A tryptophan sits in a helix near the C-terminus of Chryseolinea hemoglobin, its broad aromatic ring set in a stretch rich in charged and polar residues. This hemoglobin is the target, and the binder is a 120-residue nanobody (VHH). All structures and binding outcomes here are computer predictions, not measurements.

Target sequence: MKVNVFSRIPMENKHAYEILAEVVPHMKERPGMYFHPVNFNNLRLYMEGFITGLAWGPGEEGNREISRWLGKKVQRGSNVIWTAHVLALANDDEQKAWDLLFHYLEEFLKEKGNPPSKE

Starting nanobody: QVQLQESGGGLVQPGGSLRLSCTASESISSLNRMGWYRQISGKERELVARIGIGIGRTDYSDSVKGRFTITRDNTKNTVYLQMNSLKRGDTAVYYCNAERLVDGIFQDIWGQGTQVTVSS

The two are predicted to dock like this:
Amino acid sequence: MKVNVFSRIPMENKHAYEILAEVVPHMKERPGMYFHPVNFNNLRLYMEGFITGLAWGPGEEGNREISRWLGKKVQRGSNVIWTAHVLALANDDEQKAWDLLFHYLEEFLKEKGNPPSKE
Amino acid sequence: QVQLQESGGGLVQPGGSLRLSCTASESISSLNRMGWYRQISGKERELVARIGIGIGRTDYSDSVKGRFTITRDNTKNTVYLQMNSLKRGDTAVYYCNAERLVDGIFQDIWGQGTQVTVSS
């Protein structure tokens, strides 16, 4: 059974970002509601799949967008998905990677909801 | 800027117990992790125990597993280290540590340290 917070929404990217922005804080506070056991590998895999499953607009996919954004944000190119890139930035310290994952995801979402005044 | 205040150190006999407290000067919800490190005389500072502020994940060094327990009270902006079955090798200055993530960079905040001495 799909959780009601993940009900079908129109194809507009706005709804995908709105759902993600609503769920991410809850997942950060109560990760055991989403995956078990609670560890970084399960967090990253669950988050990747959750984002893939949202309704993105034509030619867009959230994990690719976040990966592109992260590479520019940290000025360090990477050929891996953003969650693996985060682990590398944390020098394979999974506790740091956990914190960085939510930090960058929240920052990404903040920028999408409140873009710079000059485009 | 966050300041950390430790308390609870002292002198105890082997096998005894102590409880350390560390109170942050502002809400710990803005921190990523808090914990305790110790410096045994003549050695580098080493991790003892730490706890994630959000979900409360804990890490312990192998030397203290089963004897020490870290907990937190977000309403008091405080973390506690319960130290049981203390050994002479636990004698050290214990430092409270907090991690703050600022612009993608982890910053460490340190307390002044509290002495724990295990001696008979």

Numbering runs sequentially along each chain and follows no antibody scheme. Each mutant is built on the running best, initially the starting nanobody, and compared with it.

Honestly, the G104F mutant looks like a step backward in predicted binding. The change puts a large aromatic ring on a flexible glycine in the binder's CDR3. Neither the start nor the mutant has a reliable placement on the target, so no contact explains the loss.

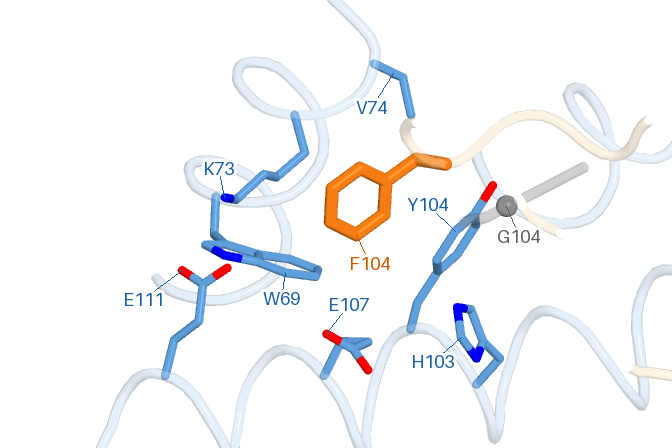
G104F with target residues including W69, H103 and Y104, showing the old side chain in gray, the new one in orange and the target's residues in blue. The close-ups each come from a single predicted structure, whose polar contacts are dashed; the description keeps to bonds found in a majority of the models.

Against the running best, the L101G variant loses on predicted affinity. Removing this leucine takes hydrophobic surface from CDR3 and may loosen the loop, but the binding mode is uncertain both before and after.

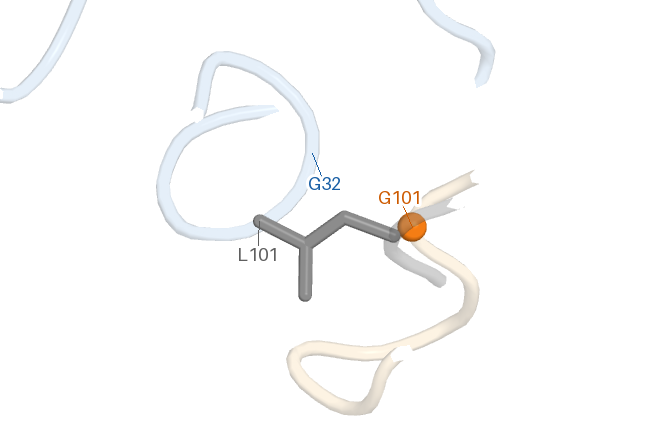
L101G with target G32, the old binder laid onto the new pose.

For F106E, the predicted affinity flag is down. An aromatic ring in CDR3 gives way to a carboxylate, which is generally costly to bury. Without a dependable pose, there is no telling whether that cost applies here.

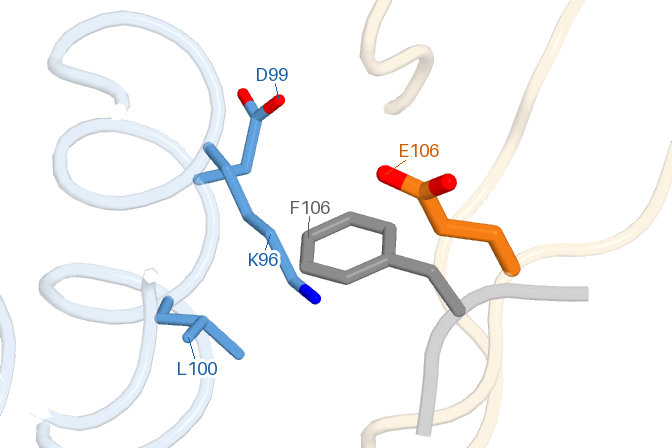
F106E with target K96, D99 and L100.

Modelled outcome of G104H: it destabilizes the complex with the target. The docking remains uncertain. Both rings tried at this CDR3 position do worse than glycine, which may mean the loop needs a small or flexible residue there.

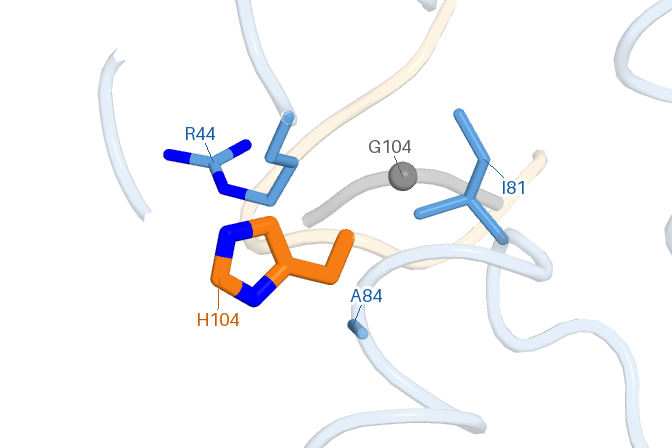
G104H with target R44, I81 and A84, the old binder laid onto the new pose.

The R33K variant is predicted to bind less tightly than the running best. Lysine keeps the positive charge in CDR1 but lacks arginine's flat, hydrogen-bonding guanidinium group. Charge alone may be insufficient, though neither version docks clearly enough to check.

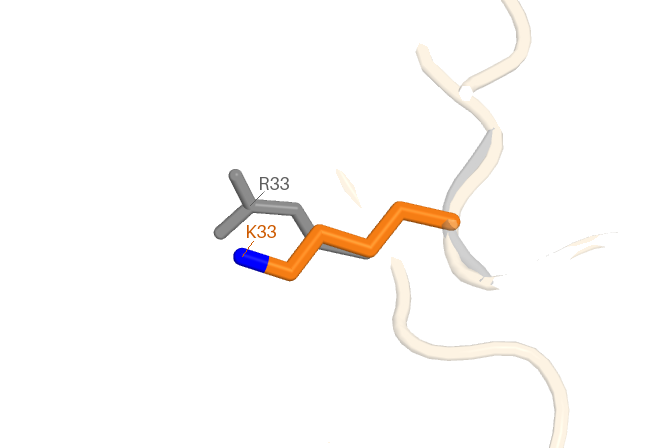
R33K, the old binder laid onto the new pose, with no target residue close enough to draw.

Entry for the D59N variant. Predicted verdict: impaired binder. The change removes a negative charge from CDR2 while nearly preserving the side chain's shape. No trustworthy interface emerges to account for the result.

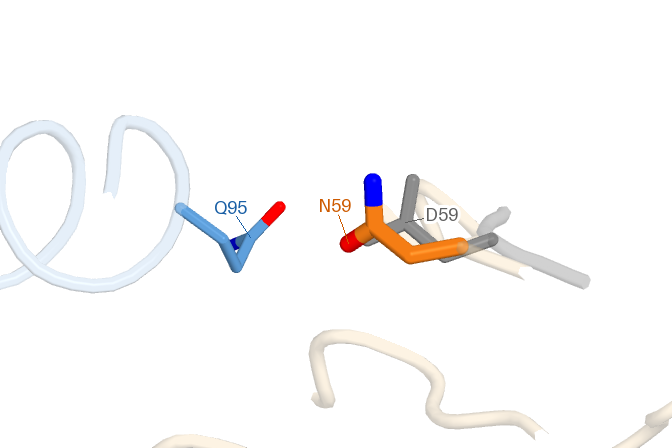
D59N with target Q95.

Honestly, D59H looks like a setback for modelled binding. Histidine also removes the acid from this CDR2 position, and adds bulk. The two results suggest that aspartate is useful here, but its role cannot be read from such uncertain poses.

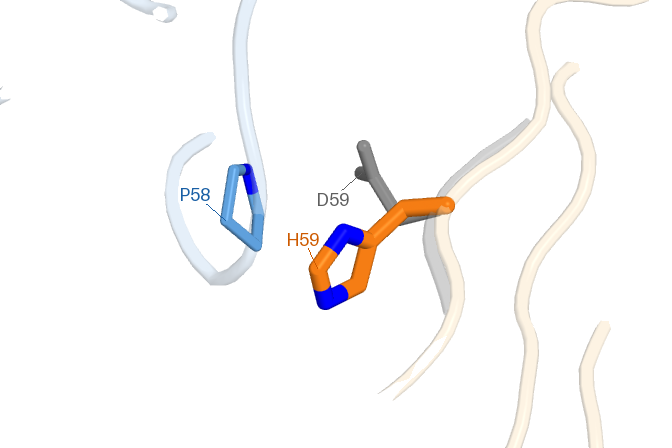
D59H with target P58, the old binder laid onto the new pose.

Against the running best, F106V loses on computed affinity. Valine keeps this CDR3 position hydrophobic but is much shorter than phenylalanine. Size or aromatic character may matter, although the binder's placement is again unresolved. The start remains the running best.

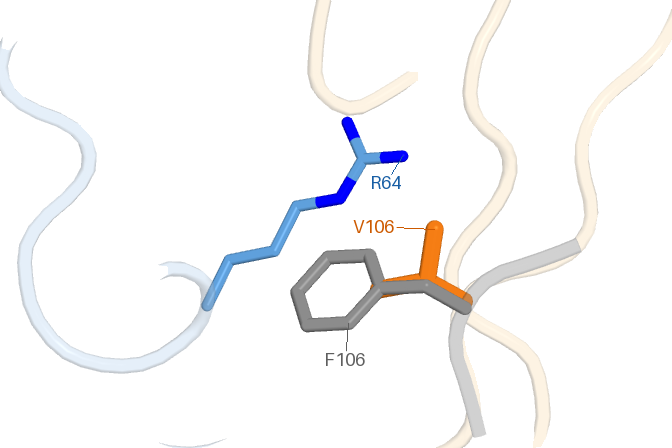
F106V with target R64, the old binder laid onto the new pose.

For G54S, the predicted affinity flag is sharply up. With glycine at this CDR2 position the binder has no settled placement. With serine it takes a defined pose, and binder S54 hydrogen-bonds to target D99. A hydroxyl is a good donor for a carboxylate, and serine also restricts the backbone more than glycine does, so both effects may help seat the loop. G54S is carried forward.

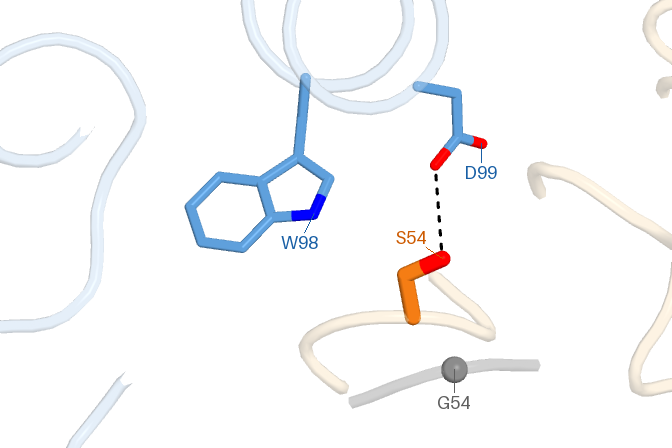
G54S with target W98 and D99.

Modelled outcome of I55F: it stabilizes the complex. In CDR2, the old isoleucine rests against target W98 alone. Phenylalanine keeps that contact and reaches target Q95 on the same helix, as well as V38 and N39 in a neighboring target loop. Binder N32 also comes to lie against target Q95. The larger, flat ring probably helps by spanning the surface between helix and loop. I55F joins G54S in the running best.

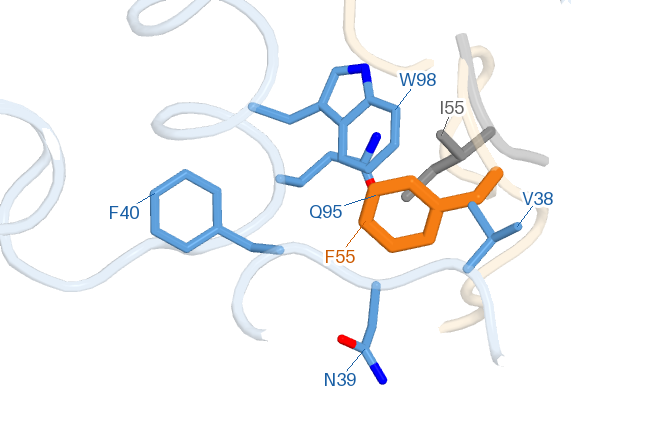
I55F with target V38, N39, F40, Q95 and W98.

The G56S variant is expected to bind more tightly than the running best. Neither glycine nor serine at this CDR2 position makes lasting contact with the target. Next door, binder F55 gains a contact with target E94, while binder N32 loses one with target K96. The benefit seems indirect, perhaps a steadier loop that presents the phenylalanine better. The running best becomes G54S+I55F+G56S.

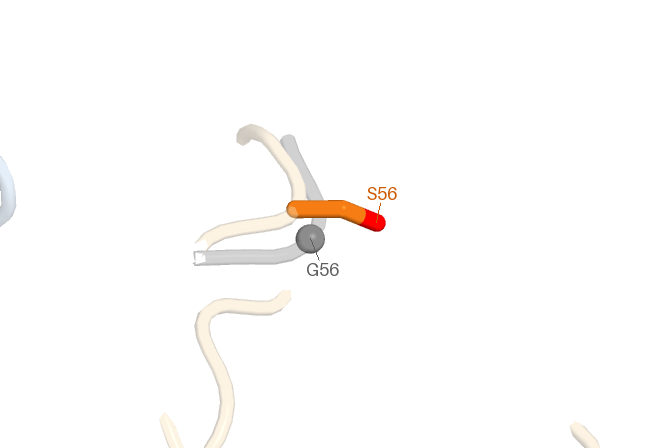
G56S, with no target residue close enough to draw.

Entry for the E99W variant. Predicted verdict: severely impaired binder. The binder's CDR3 glutamate only grazes target K96, whereas tryptophan presses against target Q95, K96 and D99 and hydrogen-bonds to that aspartate. The pose shifts, giving binder R33 a salt bridge to target D99 and binder R50 a hydrogen bond and packing with target Q95. Meanwhile, binder N32 loses its hydrogen bonds to target D99 and the Q95 backbone, along with its packing against Q95. The bulky ring appears to displace an arrangement worth more than the contacts it adds.

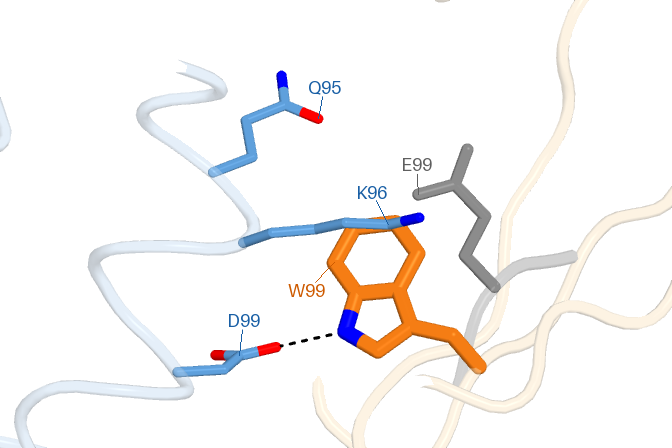
Binder change E99W with target Q95, K96 and D99.

Honestly, the N32W mutant looks like a large step backward in predicted binding. The CDR1 asparagine nestles against target Q95 and D99, hydrogen-bonding to the backbone of the first and also to the second. With tryptophan, the binder no longer has a reliable pose. An indole cannot reproduce the compact amide's bonding geometry and is probably too large to sit so near the helix.

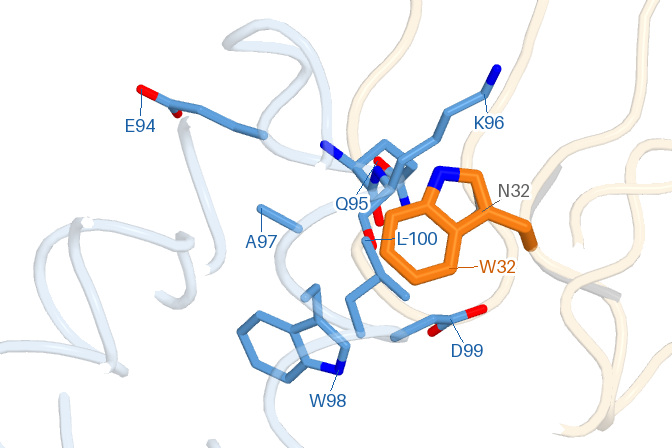
N32W laid onto the earlier design's pose, with target residues E94 through L100.

Against the running best, S54L loses heavily on predicted affinity. Leucine still touches target W98 from CDR2, but it cannot make serine's hydrogen bond to target D99. Binder N32 also loses its packing against target D99, and binder F55 its contact with target E94. Binder R33 moves clear of the like-charged target K96, which evidently does not compensate. The likely problem is a nonpolar group where the target's carboxylate needs a polar partner.

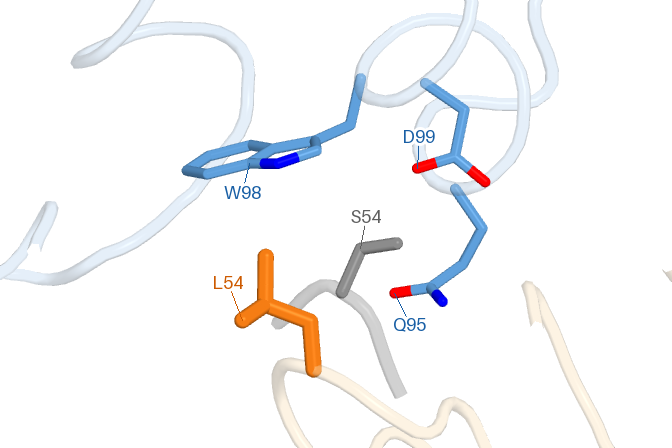
S54L with target Q95, W98 and D99.

For S54R, the predicted affinity flag is flat. Arginine lies against target W98 and D99 and replaces serine's hydrogen bond with a salt bridge to the same aspartate. Binder F55 additionally reaches target F40. Since this long side chain is tolerated, leucine's failure probably has more to do with polarity than size. With no clear gain, serine stays in the running best.

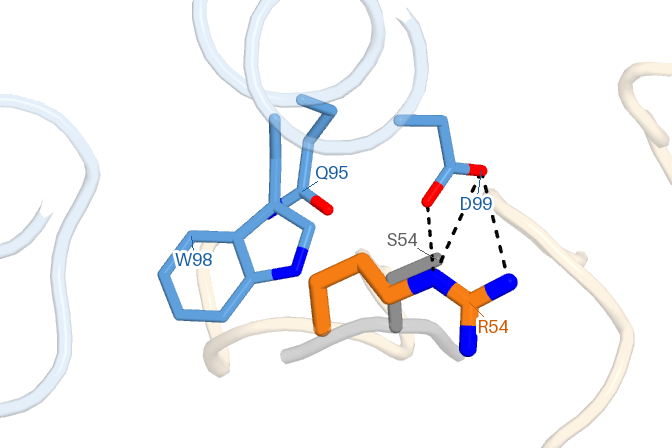
S54R with target Q95, W98 and D99.

Modelled outcome of F106I: it strongly destabilizes the complex. The CDR3 phenylalanine covers target K96, D99 and L100, while isoleucine reaches only K96. A shorter, branched side chain apparently cannot stretch across the helix to the target's leucine. This fits the earlier losses with valine and glutamate, though those arose without a defined pose.

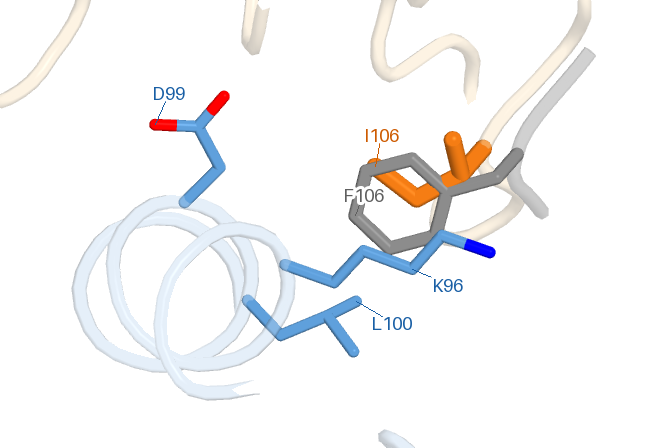
F106I with target K96, D99 and L100.

The R33N variant is predicted to bind less tightly than the running best. In CDR1, arginine forms a salt bridge with target D93 and leans on target Q95, despite sitting near the positive target K96. Asparagine gives up the salt bridge, stays against Q95 and hydrogen-bonds to target Q95 and D99. The pose shifts: binder R50 pairs with target D93 and touches Q95, and binder F55 meets target P31. As with E99W, binder N32 loses its hold on target Q95 and its hydrogen bond to target D99. Given that lysine also fares worse, arginine's reach and head group may help keep the binder in register.

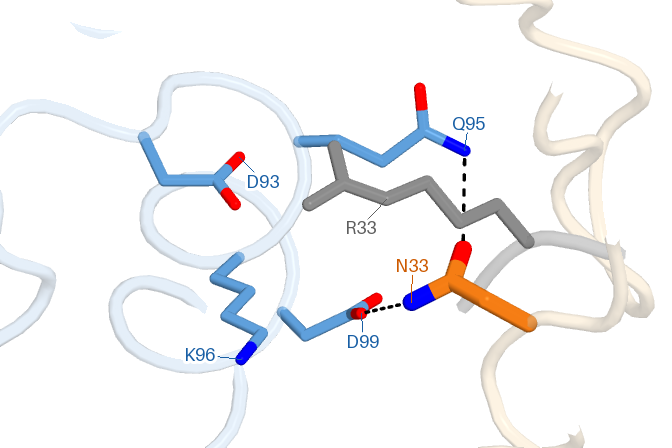
R33N with target D93, Q95, K96 and D99.

Entry for the F55N variant. Predicted verdict: greatly impaired binder. The CDR2 phenylalanine contacts target V38, N39, E94, Q95 and W98, and its backbone hydrogen-bonds to Q95. Asparagine keeps no persistent contact, and the binder moves. Binder R33 switches its salt bridge from target D93 to D99, binder R50 takes over target D93, and binder R57 meets target W98. Binder N32 comes away from target Q95. A small polar amide seems unable to anchor the loop as the ring does.

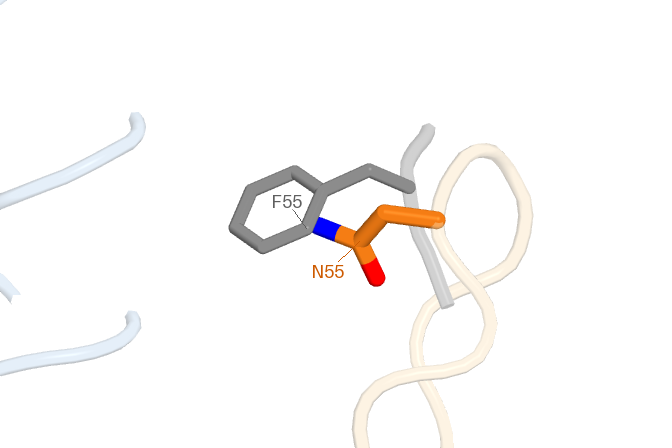
F55N, the old binder laid onto the new pose, with no target residue close enough to draw.

Honestly, the F55R mutant looks like a step down in predicted affinity. Of phenylalanine's contacts, arginine retains only the one with target W98. Binder N32 gains contact with target K96 but loses its hydrogen bonds to target Q95 and D99, and binder S54 slips off target W98. Arginine can lie against an indole, but its flexible, charged side chain seems a poor match for the wider patch.

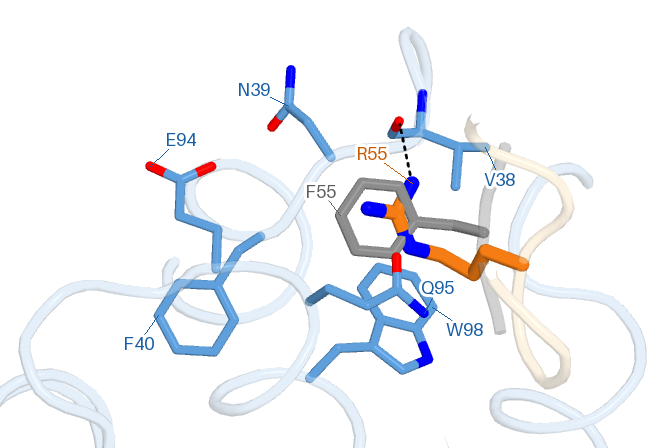
F55R with target V38, N39, F40, E94, Q95 and W98.

The best design overall is G54S+I55F+G56S, with every retained change in CDR2. It is predicted to bind far better than the start, and its interface is modelled with confidence.

Final nanobody: QVQLQESGGGLVQPGGSLRLSCTASESISSLNRMGWYRQISGKERELVARIGISFSRTDYSDSVKGRFTITRDNTKNTVYLQMNSLKRGDTAVYYCNAERLVDGIFQDIWGQGTQVTVSS

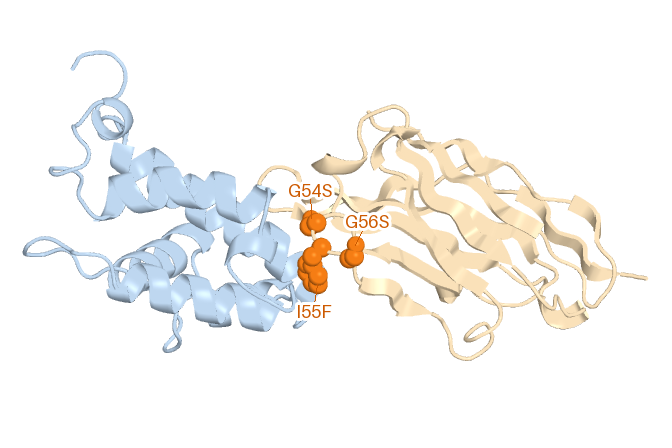
The whole final complex, with the target pale blue, the binder pale orange and the side chains that differ from the start as orange spheres.

The predictions favor a binder that grips the target helix from E94 to H103, together with loop residues V38, N39 and D93. They favor polar partners for target D99: serine or arginine at binder position 54, and a compact asparagine at binder position 32, which also bonds to the backbone of target Q95. Phenylalanine is the preferred side chain among those tried at binder position 55, where it bridges target W98 and the adjacent loop, and at binder position 106, where it reaches target L100. Serine at binder position 56 appears to help from outside the interface.

Around this core, binder L101 rests on target D99, L100 and H103. Binder R33 and R57 form salt bridges with target D93 and E94 respectively, although no mutant tests R57. The binder's D59 and G104 also do better than their replacements, for reasons the contacts do not reveal.

The predictions argue against a nonpolar side chain at binder position 54, giving up the ring at 55 or 106, and tryptophan's bulk at 32 or 99. New contacts are no guarantee of improvement: every mutant that breaks the hydrogen bonds between binder N32 and the target helix is predicted to bind worse, whatever it gains elsewhere.